# Reading an antibody interface on a mixed greasy and acidic surface, mutation by mutation

The target is a putative signal transduction protein from Planctomycetota, and the sequence may be just one domain of it. The chemical problem is that its binding site wants two things at once. A loop and strand offer greasy side chains, which favor nonpolar partners. Around them sit several acidic residues and an arginine, which call for charge and hydrogen bonds. A binder must cover the first without mishandling the second.

The binder is an antibody Fv, a heavy variable domain (H:) paired with a light one (L:). Residues are numbered sequentially along each chain as shown, not by an antibody scheme.

Nothing here was measured: the structures are computed models, and each outcome reflects how favorably a structure prediction model judged that variant's interface.

Target sequence: MRKSVGELVKGRKTVIAKPGDSVLALCKRLRAANVGAAPVVKDGVLVGIFTERDLLKRVVAAGKNAKTLAVSKVMTKNPVTAIPRLTVLEGLGVMREHQCRHLPLVEDGKLLGIVSQRDIIHAILAMKEEEIEDLKQTLDLLPIEPGVG

Starting design: VH: EVQLQESGPSLVKPSQTLSLTCSVTGDTLPLTLISWIRKFPGNKLEYMGYIYTEKLKGYHPSLKSRISITRDTSKNQYYLQLNSVTTEDTATYYCAREYGSYWGQGTSVTVSS VL: DIVLTQSPATLSVTPGDSVSLSCRASQSVSSYLHWYQQKSHESPRLLIKYASTLYSGIPSRFSGSGSGTDFTLSINSVETEDFGMYFCQQVYESIATFGGGTKLEIK

The two are predicted to dock like this:
Amino acid sequence: MRKSVGELVKGRKTVIAKPGDSVLALCKRLRAANVGAAPVVKDGVLVGIFTERDLLKRVVAAGKNAKTLAVSKVMTKNPVTAIPRLTVLEGLGVMREHQCRHLPLVEDGKLLGIVSQRDIIHAILAMKEEEIEDLKQTLDLLPIEPGVG
Amino acid sequence: EVQLQESGPSLVKPSQTLSLTCSVTGDTLPLTLISWIRKFPGNKLEYMGYIYTEKLKGYHPSLKSRISITRDTSKNQYYLQLNSVTTEDTATYYCAREYGSYWGQGTSVTVSS
Amino acid sequence: DIVLTQSPATLSVTPGDSVSLSCRASQSVSSYLHWYQQKSHESPRLLIKYASTLYSGIPSRFSGSGSGTDFTLSINSVETEDFGMYFCQQVYESIATFGGGTKLEIK
């Protein structure tokens, strides 16, 4: 069974930030939407991503005031992206290769959404659980010789 | 705005290696999927292969034994190498972003003695 | 490999006619099929993405339909600039093969 990263984001609303948004205001939106990252868009163009990791490393641990700090000052610029056709396994590979846990999805210069490592791992686990269940049903149908033991 | 331009020799002798370069400008994304596609005399298109990362690339099975697609991220250039060419490899060669959302202008290559 | 068969190979029409071009896949490609136009001495240009989505800047007289194995590109009221080659491409597999093409020519 093949599943793409594009299928994972289809129909989902994406929290999108502007460079001038305050970090605190963005964090409240992330909390309300129960997501860990937002793509940052300026004039229709993806310019960055702000993640929970950025919040931890560049705001909280750096002792900065999230209330007054602009997202553009602490976001990850020029983020690694994915195209929607990539399979979930390929997407996980890109995340491992580039040491990131979120991939904005871009096609033809247009932002389509964002996929998290958790989204991908959950999809892979669901696929593997289905494979295991199918194998169990196959094994349950196999004839069993009476034991001598 | 993204622009792609192919470059390389227009004439290659049989049994030699065809080497082409795709130069990409205007793309600010660190990863861009680049496809190599060729058009034969008679207006037939062949998808030759692609590269997305060094670990995520692929080739048409009929070319797999003699094709190599690579990139240089510092120059934003992508390379096609086709070994052991014959006259059957005479074609116009294109690079394209993704699977064909944007194409280079193409470069005509003749394989001839 | 997924084989795409385009028909007819050549279609001769008068400007103003409406036409349909067929692309059939040897196995299901879901909706992962694109359509391209290539005029003489030009690079191909993308017309339709994912079977039915009109690409930016393409006139609304072009439309696409189908899923699975059978796909159609329609041109409502052909204009003189529409003559040329038309290709389908499956993007279901990583090696995104093309169909053999249909030549649209003036009658």
């Amino acid at each position: 069974m093949r599943k793409s990263v594009g299928e994972l984001v289809k129909g989902r609303k994406t929290v999108i930030a502007k460079p001038g948004d305050s970090v605190l205001a963005l964090c409240k939106r992330l909390r309300a939407a129960n997501v860990g990252a937002a793509p940052v868009v300026k004039d229709g163009v993806l310019v960055g991503i702000f993640t929970e990791r950025d919040l931890l490393k560049r705001v909280v641990a750096a002792g900065k005031n999230a209330k007054t700090l602009a997202v553009s000052k602490v976001m990850t610029k020029n983020p690694v992206t994915a195209i929607p056709r990539l399979t979930v396994l390929e997407g996980l590979g890109v995340m491992r290769e580039h040491q990131c846990r979120h991939l904005p999805l871009v096609e033809d210069g247009k932002l389509l959404g964002i996929v998290s490592q958790r989204d991908i791992i959950h999809a892979i686990l669901a696929m593997k659980e289905e494979e295991i269940e199918d194998l169990k049903q196959t094994l349950d149908l196999l004839p069993i010789e009476p034991g001598v033991g | 705005e993204v622009q792609l331009q192919e470059s390389g020799p227009s004439l290659v002798k049989p049994s030699q290696t065809l080497s082409l370069t795709c130069s990409v400008t205007g793309d600010t994304l660190p990863l861009t999927l680049i496809s190599w596609i060729r058009k034969f005399p008679g207006n037939k298109l062949e998808y030759m292969g692609y590269i997305y990362t060094e670990k995520l690339k692929g080739y048409h099975p009929s070319l797999k034994s003699r094709i190599s697609i690579t990139r240089d991220t510092s120059k934003n250039q992508y390379y096609l190498q086709l070994n052991s060419v014959t006259t059957e490899d005479t074609a116009t060669y294109y690079c394209a972003r993704e699977y064909g959302s944007y194409w280079g202008q193409g470069t005509s290559v003749t394989v001839s003695s | 490999d997924i084989v795409l068969t385009q028909s007819p190979a050549t279609l001769s029409v008068t400007p103003g006619d409406s036409v349909s071009l067929s692309c059939r896949a040897s196995q299901s490609v879901s909706s992962y099929l694109h359509w391209y136009q290539q005029k003489s001495h030009e690079s191909p240009r993308l017309l339709i993405k994912y079977a039915s989505t009109l690409y930016s800047g393409i006139p609304s007289r072009f439309s696409g339909s189908g899923s699975g194995t059978d796909f159609t590109l329609s041109i409502n009221s052909v204009e003189t600039e529409d003559f040329g080659m038309y290709f389908c491409q499956q993007v279901y597999e990583s090696i995104a093969t093309f169909g053999g093409g249909t030549k649209l020519e003036i009658k």

In the starting model, heavy CDR1 covered the greasy part: H:Leu29 lay on target Val106, H:Leu31 on target Val80 and His98, and H:Leu33 on target Ile83. In heavy CDR2, H:Tyr52 hydrogen-bonded to the backbone of target Thr81, and H:Thr53 to target Glu97. Near target Glu107 and Asp108, H:Arg97 and L:Lys49 supplied positive charge, while H:Glu98 put a negative charge close to both acids.

Each trial below was made on the working design, meaning the best one so far.

## H:S101R

This mutation replaced a small polar serine in heavy CDR3 with a long, positively charged arginine. It was predicted to be damaging, so the working design stayed as it was. H:Ser101 had made only marginal contact with target Asp108. H:Arg101 lay against that residue and formed a salt bridge with it, and H:Glu98 was no longer close to target Glu107. Those changes look helpful on paper, so the contacts do not explain the loss. An added salt bridge is not a guaranteed gain.

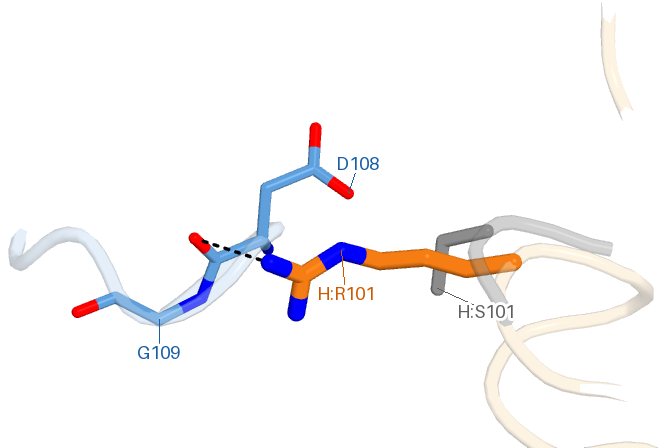
Close-up of H:S101R with target Asp108 and Gly109; the old side chain is gray, the new one orange and the target's residues blue. These views use one predicted model apiece and draw its polar contacts as dashes; the text follows the consensus of the predictions, so the two can differ.

## L:Y32W and L:V91L

These two mutations were made together, in light CDR1 and light CDR3. The modelled interaction got stronger, and the pair was carried forward. L:Tyr32 had hydrogen-bonded to target Glu7; L:Trp32 gave that up and packed on target Ser4 and Arg85 instead. L:Val91 had only grazed target Arg85, whereas the larger L:Leu91 packed against it. The likely reason is the extra nonpolar surface over the arginine side chain, but this trial cannot say which mutation mattered more.

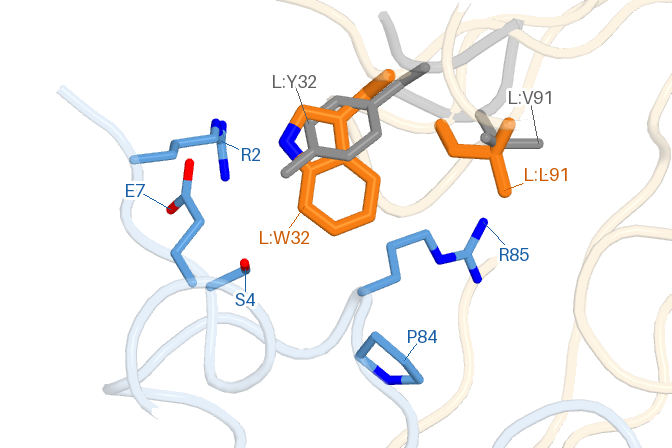
Close-up of L:Y32W and L:V91L with target Arg2, Ser4, Glu7, Pro84 and Arg85.

## L:E93D

This mutation in light CDR3 shortened an acidic side chain while keeping its charge. It was computed to be neutral, and the working design did not change. L:Glu93 had come only marginally near target Arg85, while L:Asp93 formed a salt bridge with target Arg2. Since both residues are negatively charged, the swap may have altered the electrostatics too little to matter.

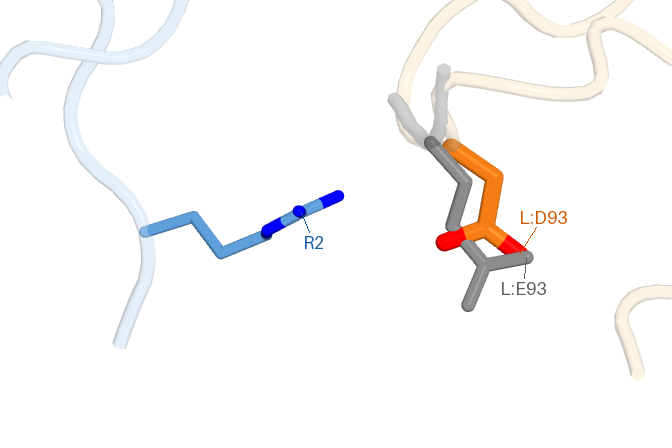
Close-up of L:E93D with target Arg2.

## L:Y55R

Here an aromatic residue in light CDR2 became a positively charged one. The mutation was predicted to be tolerated, with no clear change in either direction, and it was not carried forward. L:Tyr55 had made slight contact with target Asp108; L:Arg55 packed on it and formed a salt bridge. Elsewhere, H:Tyr52 gained a hydrogen bond to the backbone of target Ala82, while L:Tyr92 lost its packing on target Arg2. Opposite charges suit each other here, but any benefit may have been offset by such shifts.

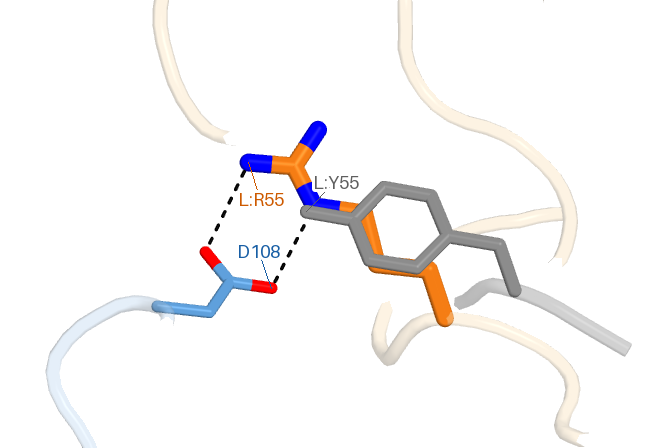
Close-up of L:Y55R with target Asp108.

## H:E98H and L:L91Q

This trial paired a mutation in heavy CDR3 with one in light CDR3. Together they were expected to reduce affinity by a large margin, and the working design was kept. H:His98 still packed on target Ile83, as H:Glu98 had, and the negative charge near target Glu107 and Asp108 was gone. L:Gln91 kept only marginal contact with target Arg85, where L:Leu91 had packed. L:Ser94 gained a hydrogen bond to target Glu90, which evidently did not compensate. Losing nonpolar packing on target Arg85 may have contributed, but the two mutations cannot be separated.

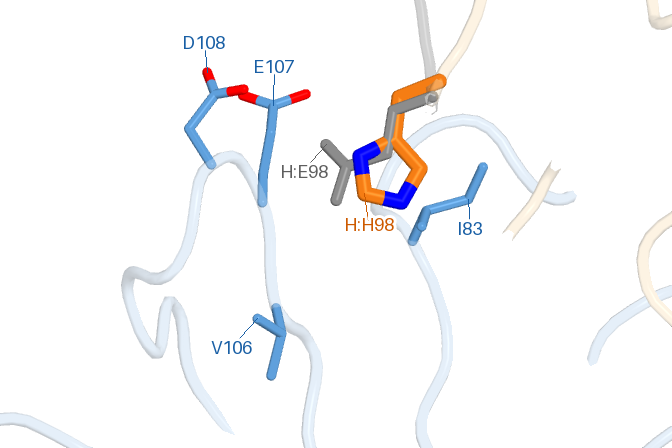
Close-up of H:E98H with target Ile83, Val106, Glu107 and Asp108.

## L:W32V

This mutation cut the large aromatic side chain in light CDR1 down to a small aliphatic one. It was computed to be strongly unfavorable, and L:Trp32 stayed. L:Trp32 had packed on target Ser4 and Arg85; L:Val32 kept only a marginal contact with target Arg85. Because this was a single mutation, the loss belongs to this position. The simplest inference is that valine is too small to cover the surface the aromatic ring had covered.

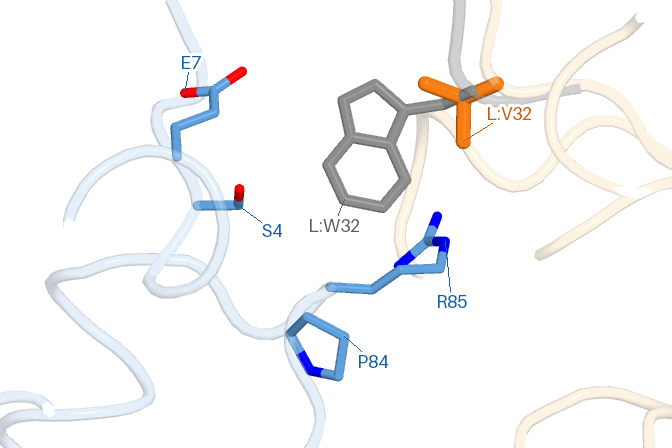
Close-up of L:W32V with target Ser4, Glu7, Pro84 and Arg85.

## H:Y52H

In heavy CDR2, tyrosine gave way to histidine, a smaller and more polar ring. The mutation was predicted to be advantageous and became part of the working design. H:His52 kept the side-chain hydrogen bond to the backbone of target Thr81 and the packing on target Leu86, exchanging contact with target Val94 for contact with target Ala82. Next to it, H:Glu54 and H:Lys55 each gained a backbone hydrogen bond to target Glu97, and H:Thr53 moved onto target Val94. A smaller ring that still hydrogen-bonds may have let the loop sit better.

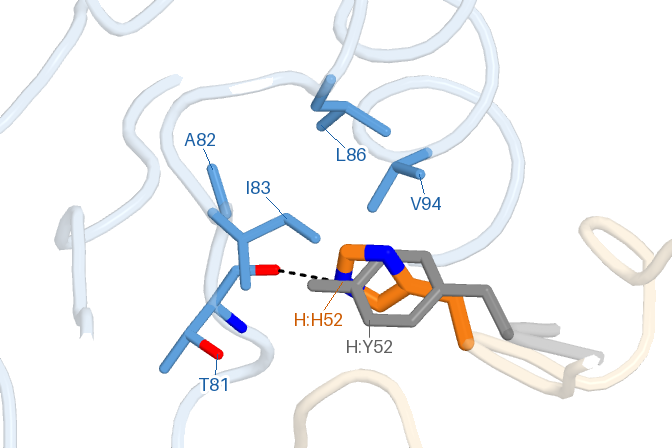
Close-up of H:Y52H with target Thr81, Ala82, Ile83, Leu86 and Val94.

## L:E93D, on the updated design

The same light CDR3 mutation was tried again, now alongside H:His52. The modelled interaction was essentially unchanged once more, and L:Glu93 was retained. L:Glu93 made only glancing contact with target Arg2 and Arg85, and L:Asp93 again formed a salt bridge with target Arg2. With the charge the same in both residues, the repeat supports the earlier reading that this exchange matters little.

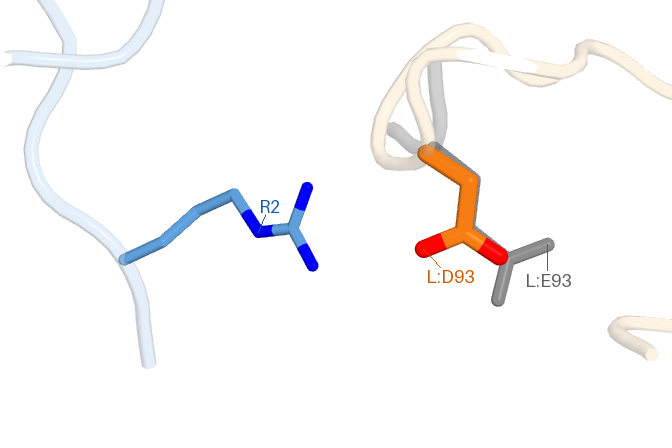
Close-up of L:E93D with target Arg2, in the updated design.

## H:E98D and H:Y99F

These neighboring mutations in heavy CDR3 shortened an acid and removed a tyrosine's hydroxyl. As a pair they were expected to weaken binding, and neither was kept. H:Glu98 had packed on target Ile83 and Glu107 and hydrogen-bonded to the backbone of target Asp108. H:Asp98 retained none of that, only the unfavorable closeness to target Asp108. H:Phe99 packed on target Ile83 and Arg85 just as H:Tyr99 had. The shorter acid is therefore the likelier culprit, though the trial did not isolate it.

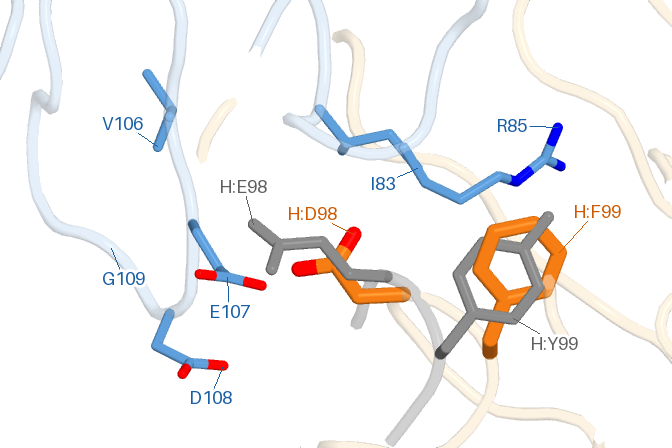
Close-up of H:E98D and H:Y99F with target Ile83, Arg85, Val106, Glu107, Asp108 and Gly109.

## H:T53M

This heavy CDR2 mutation exchanged a small polar side chain for a longer, greasy one. It was computed to be unfavorable, and H:Thr53 stayed. H:Thr53 had hydrogen-bonded to target Glu97 and packed on target Val94. H:Met53 packed on target Val80 and His98 instead, and the backbone hydrogen bond from H:Glu54 to target Glu97 disappeared as well. Methionine's side chain cannot replace threonine's hydrogen bond to an acid, which probably outweighed the new nonpolar contact.

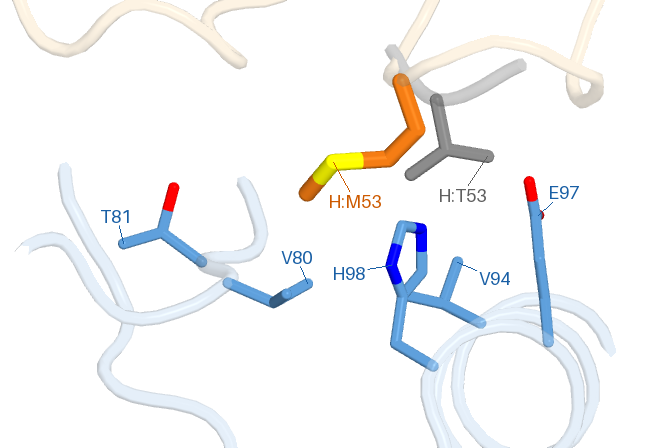
Close-up of H:T53M with target Val80, Thr81, Val94, Glu97 and His98.

## L:W32Y

This mutation returned light CDR1 to its original tyrosine, with the other accepted changes still in place. It was predicted to be tolerated, giving no clear gain or loss, so L:Trp32 remained. L:Trp32 had packed on target Ser4, Pro84 and Arg85. L:Tyr32 kept the packing on target Arg85 and added hydrogen bonds to target Ser4 and Glu7. Both side chains are aromatic, and tyrosine's polar contacts may have made up for its smaller packing surface.

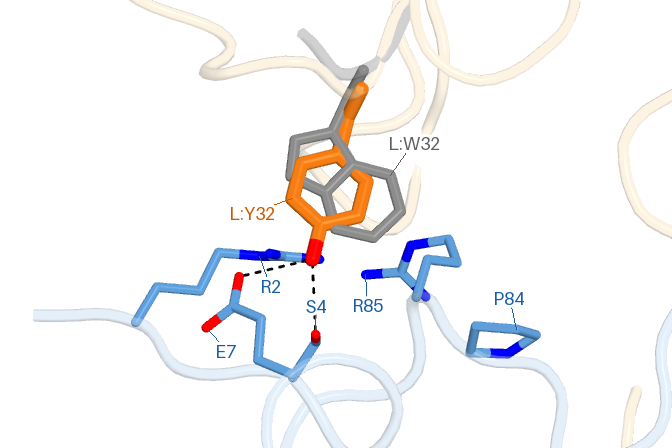
Close-up of L:W32Y with target Arg2, Ser4, Glu7, Pro84 and Arg85.

## H:L31N

Here a greasy residue in heavy CDR1 became a polar one of similar size. The mutation left the modelled interaction about where it was, and it was not adopted. H:Leu31 had packed on target Val80 and made a backbone hydrogen bond to target Thr81. H:Asn31 kept both contacts and added a side-chain hydrogen bond to the backbone of target Asn78. That new bond may have balanced the loss of greasy character.

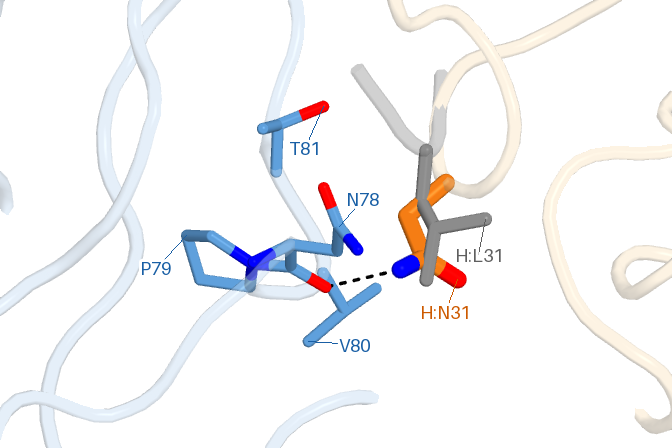
Close-up of H:L31N with target Asn78, Pro79, Val80 and Thr81.

## H:K55R and L:Y55R

These mutations put arginine at position 55 of both chains, each in a CDR2. Together they were expected to enhance affinity, and both entered the working design. H:Arg55 kept the contacts of H:Lys55: a backbone hydrogen bond to target Glu97 and packing on that residue. L:Arg55 added a salt bridge to target Asp108, where L:Tyr55 had only packed. Other contacts were traded, with H:Thr28 reaching the backbone of target Leu46 and L:Lys49 losing its salt bridge to target Glu107. Positive charge suits these acids, but the gain cannot be assigned to one arginine, and L:Y55R alone had been neutral in an earlier design.

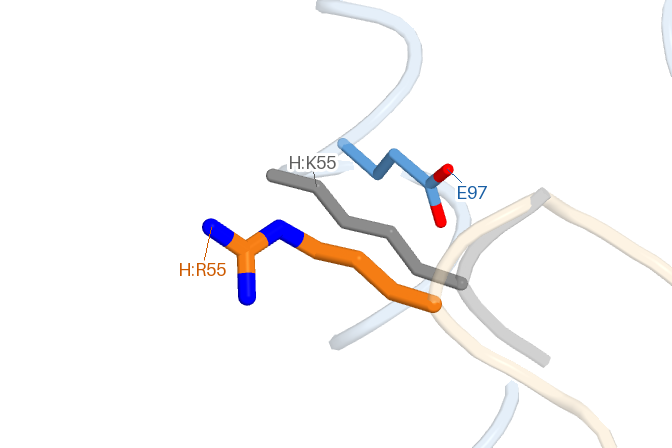
Close-up of H:K55R with target Glu97.

## L:Y50V

This light CDR2 mutation replaced an aromatic, hydrogen-bonding residue with a small nonpolar one. It was predicted to be damaging, and L:Tyr50 was kept. L:Tyr50 had packed on target Pro84 and Glu107 and hydrogen-bonded to target Glu107. L:Val50 made no lasting contact with the target. Valine is smaller and its side chain cannot hydrogen-bond, which plausibly accounts for the loss, even though L:Lys49 now packed on target Glu107.

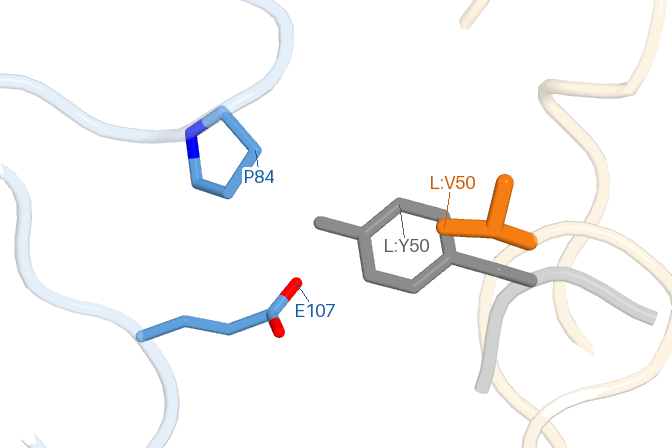
Close-up of L:Y50V with target Pro84 and Glu107.

## H:I34W

At this position in heavy CDR1, isoleucine became the much larger tryptophan. The mutation was computed to be favorable and was carried forward. Neither side chain touched the target, so any effect had to be indirect. H:Leu29 now packed on target Leu46 and H:Thr32 hydrogen-bonded to target Thr81, while H:Leu31 lost backbone hydrogen bonds to target Pro79 and Thr81. The bulkier residue may have shifted the loop, but these mixed changes do not firmly explain the gain.

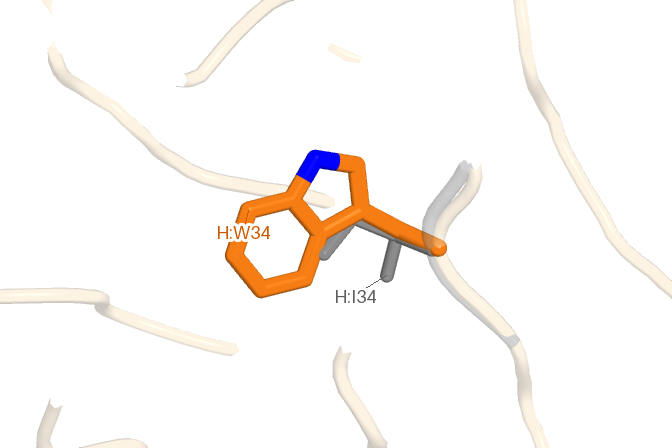
Close-up of H:I34W, with no target residue close enough to be drawn.

## H:Y99D and L:R55A

This trial changed heavy CDR3 and light CDR2 together. The modelled interaction became much weaker, and the working design stood. H:Tyr99 had packed on target Ile83 and Arg85. H:Asp99 lost that packing and, although it hydrogen-bonded to the backbone of target Asp108, brought a negative charge close to that acid. L:Ala55 lost the salt bridge that L:Arg55 had made with target Asp108. Both mutations made the charge balance beside an acidic residue worse, a plausible reason for the drop, but their shares are unknown.

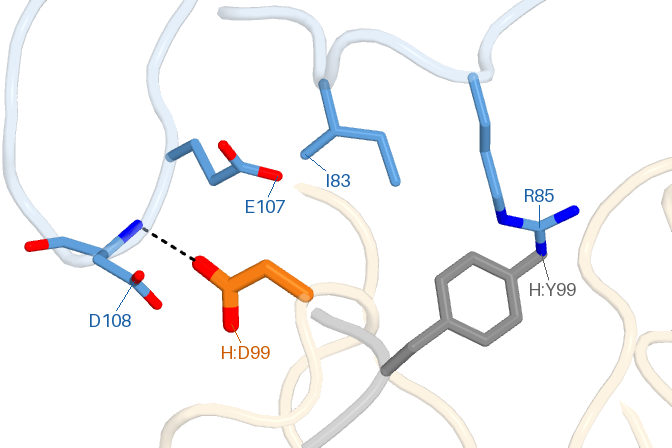
Close-up of H:Y99D with target Ile83, Arg85, Glu107 and Asp108.

## The final design

The best design was therefore the one reached with H:I34W. It carried H:I34W, H:Y52H, H:K55R, L:Y32W, L:Y55R and L:V91L, and its interaction was predicted to be far stronger than the starting design's. The model was confident in this interface, but whether the antibody really binds is unknown.

Final design: VH: EVQLQESGPSLVKPSQTLSLTCSVTGDTLPLTLWSWIRKFPGNKLEYMGYIHTERLKGYHPSLKSRISITRDTSKNQYYLQLNSVTTEDTATYYCAREYGSYWGQGTSVTVSS VL: DIVLTQSPATLSVTPGDSVSLSCRASQSVSSWLHWYQQKSHESPRLLIKYASTLRSGIPSRFSGSGSGTDFTLSINSVETEDFGMYFCQQLYESIATFGGGTKLEIK

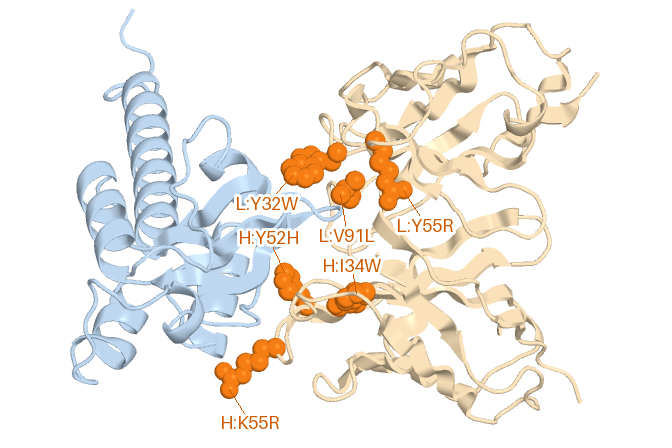
The whole final complex, with the target pale blue, the binder pale orange and the side chains that differ from the start shown as orange spheres.

## What this target wants from a binder

The predictions favor a heavy chain that pairs greasy and polar contacts. H:Leu29, H:Leu31 and H:Leu33 cover target Leu46, Pro79, Val80, Ile83 and Val106, although asparagine was tolerated at position 31. In heavy CDR2, they favor histidine over tyrosine at position 52, and a small hydrogen-bonding residue such as threonine at 53, facing target Glu97. Methionine there cost more than its packing returned.

On the light chain, position 32 needs an aromatic residue: tryptophan and tyrosine came out alike in the later design, while valine was strongly disfavored. L:Tyr50 is worth keeping for both its packing and its hydrogen bond to target Glu107. Leucine at L:91 suits target Arg85, though it was only ever tested alongside other mutations.

Positive charge near target Glu97 and Asp108 looks useful at position 55 of both chains, but that gain came from a pair. Placement matters too, since arginine at H:101 made a salt bridge and still fared worse. H:Glu98 is a reminder not to judge by charge alone: it sits near acids, yet both replacements, each tested with a partner, scored worse. H:Tyr99 is best left able to pack on target Ile83 and Arg85, and an acid there is a poor bet.

In short, the predictions favor keeping aromatic and greasy cover over target Ile83, Pro84 and Arg85, and keeping the hydrogen bonds to target Thr81, Glu97 and Glu107. They warn against shrinking the side chains that provide them.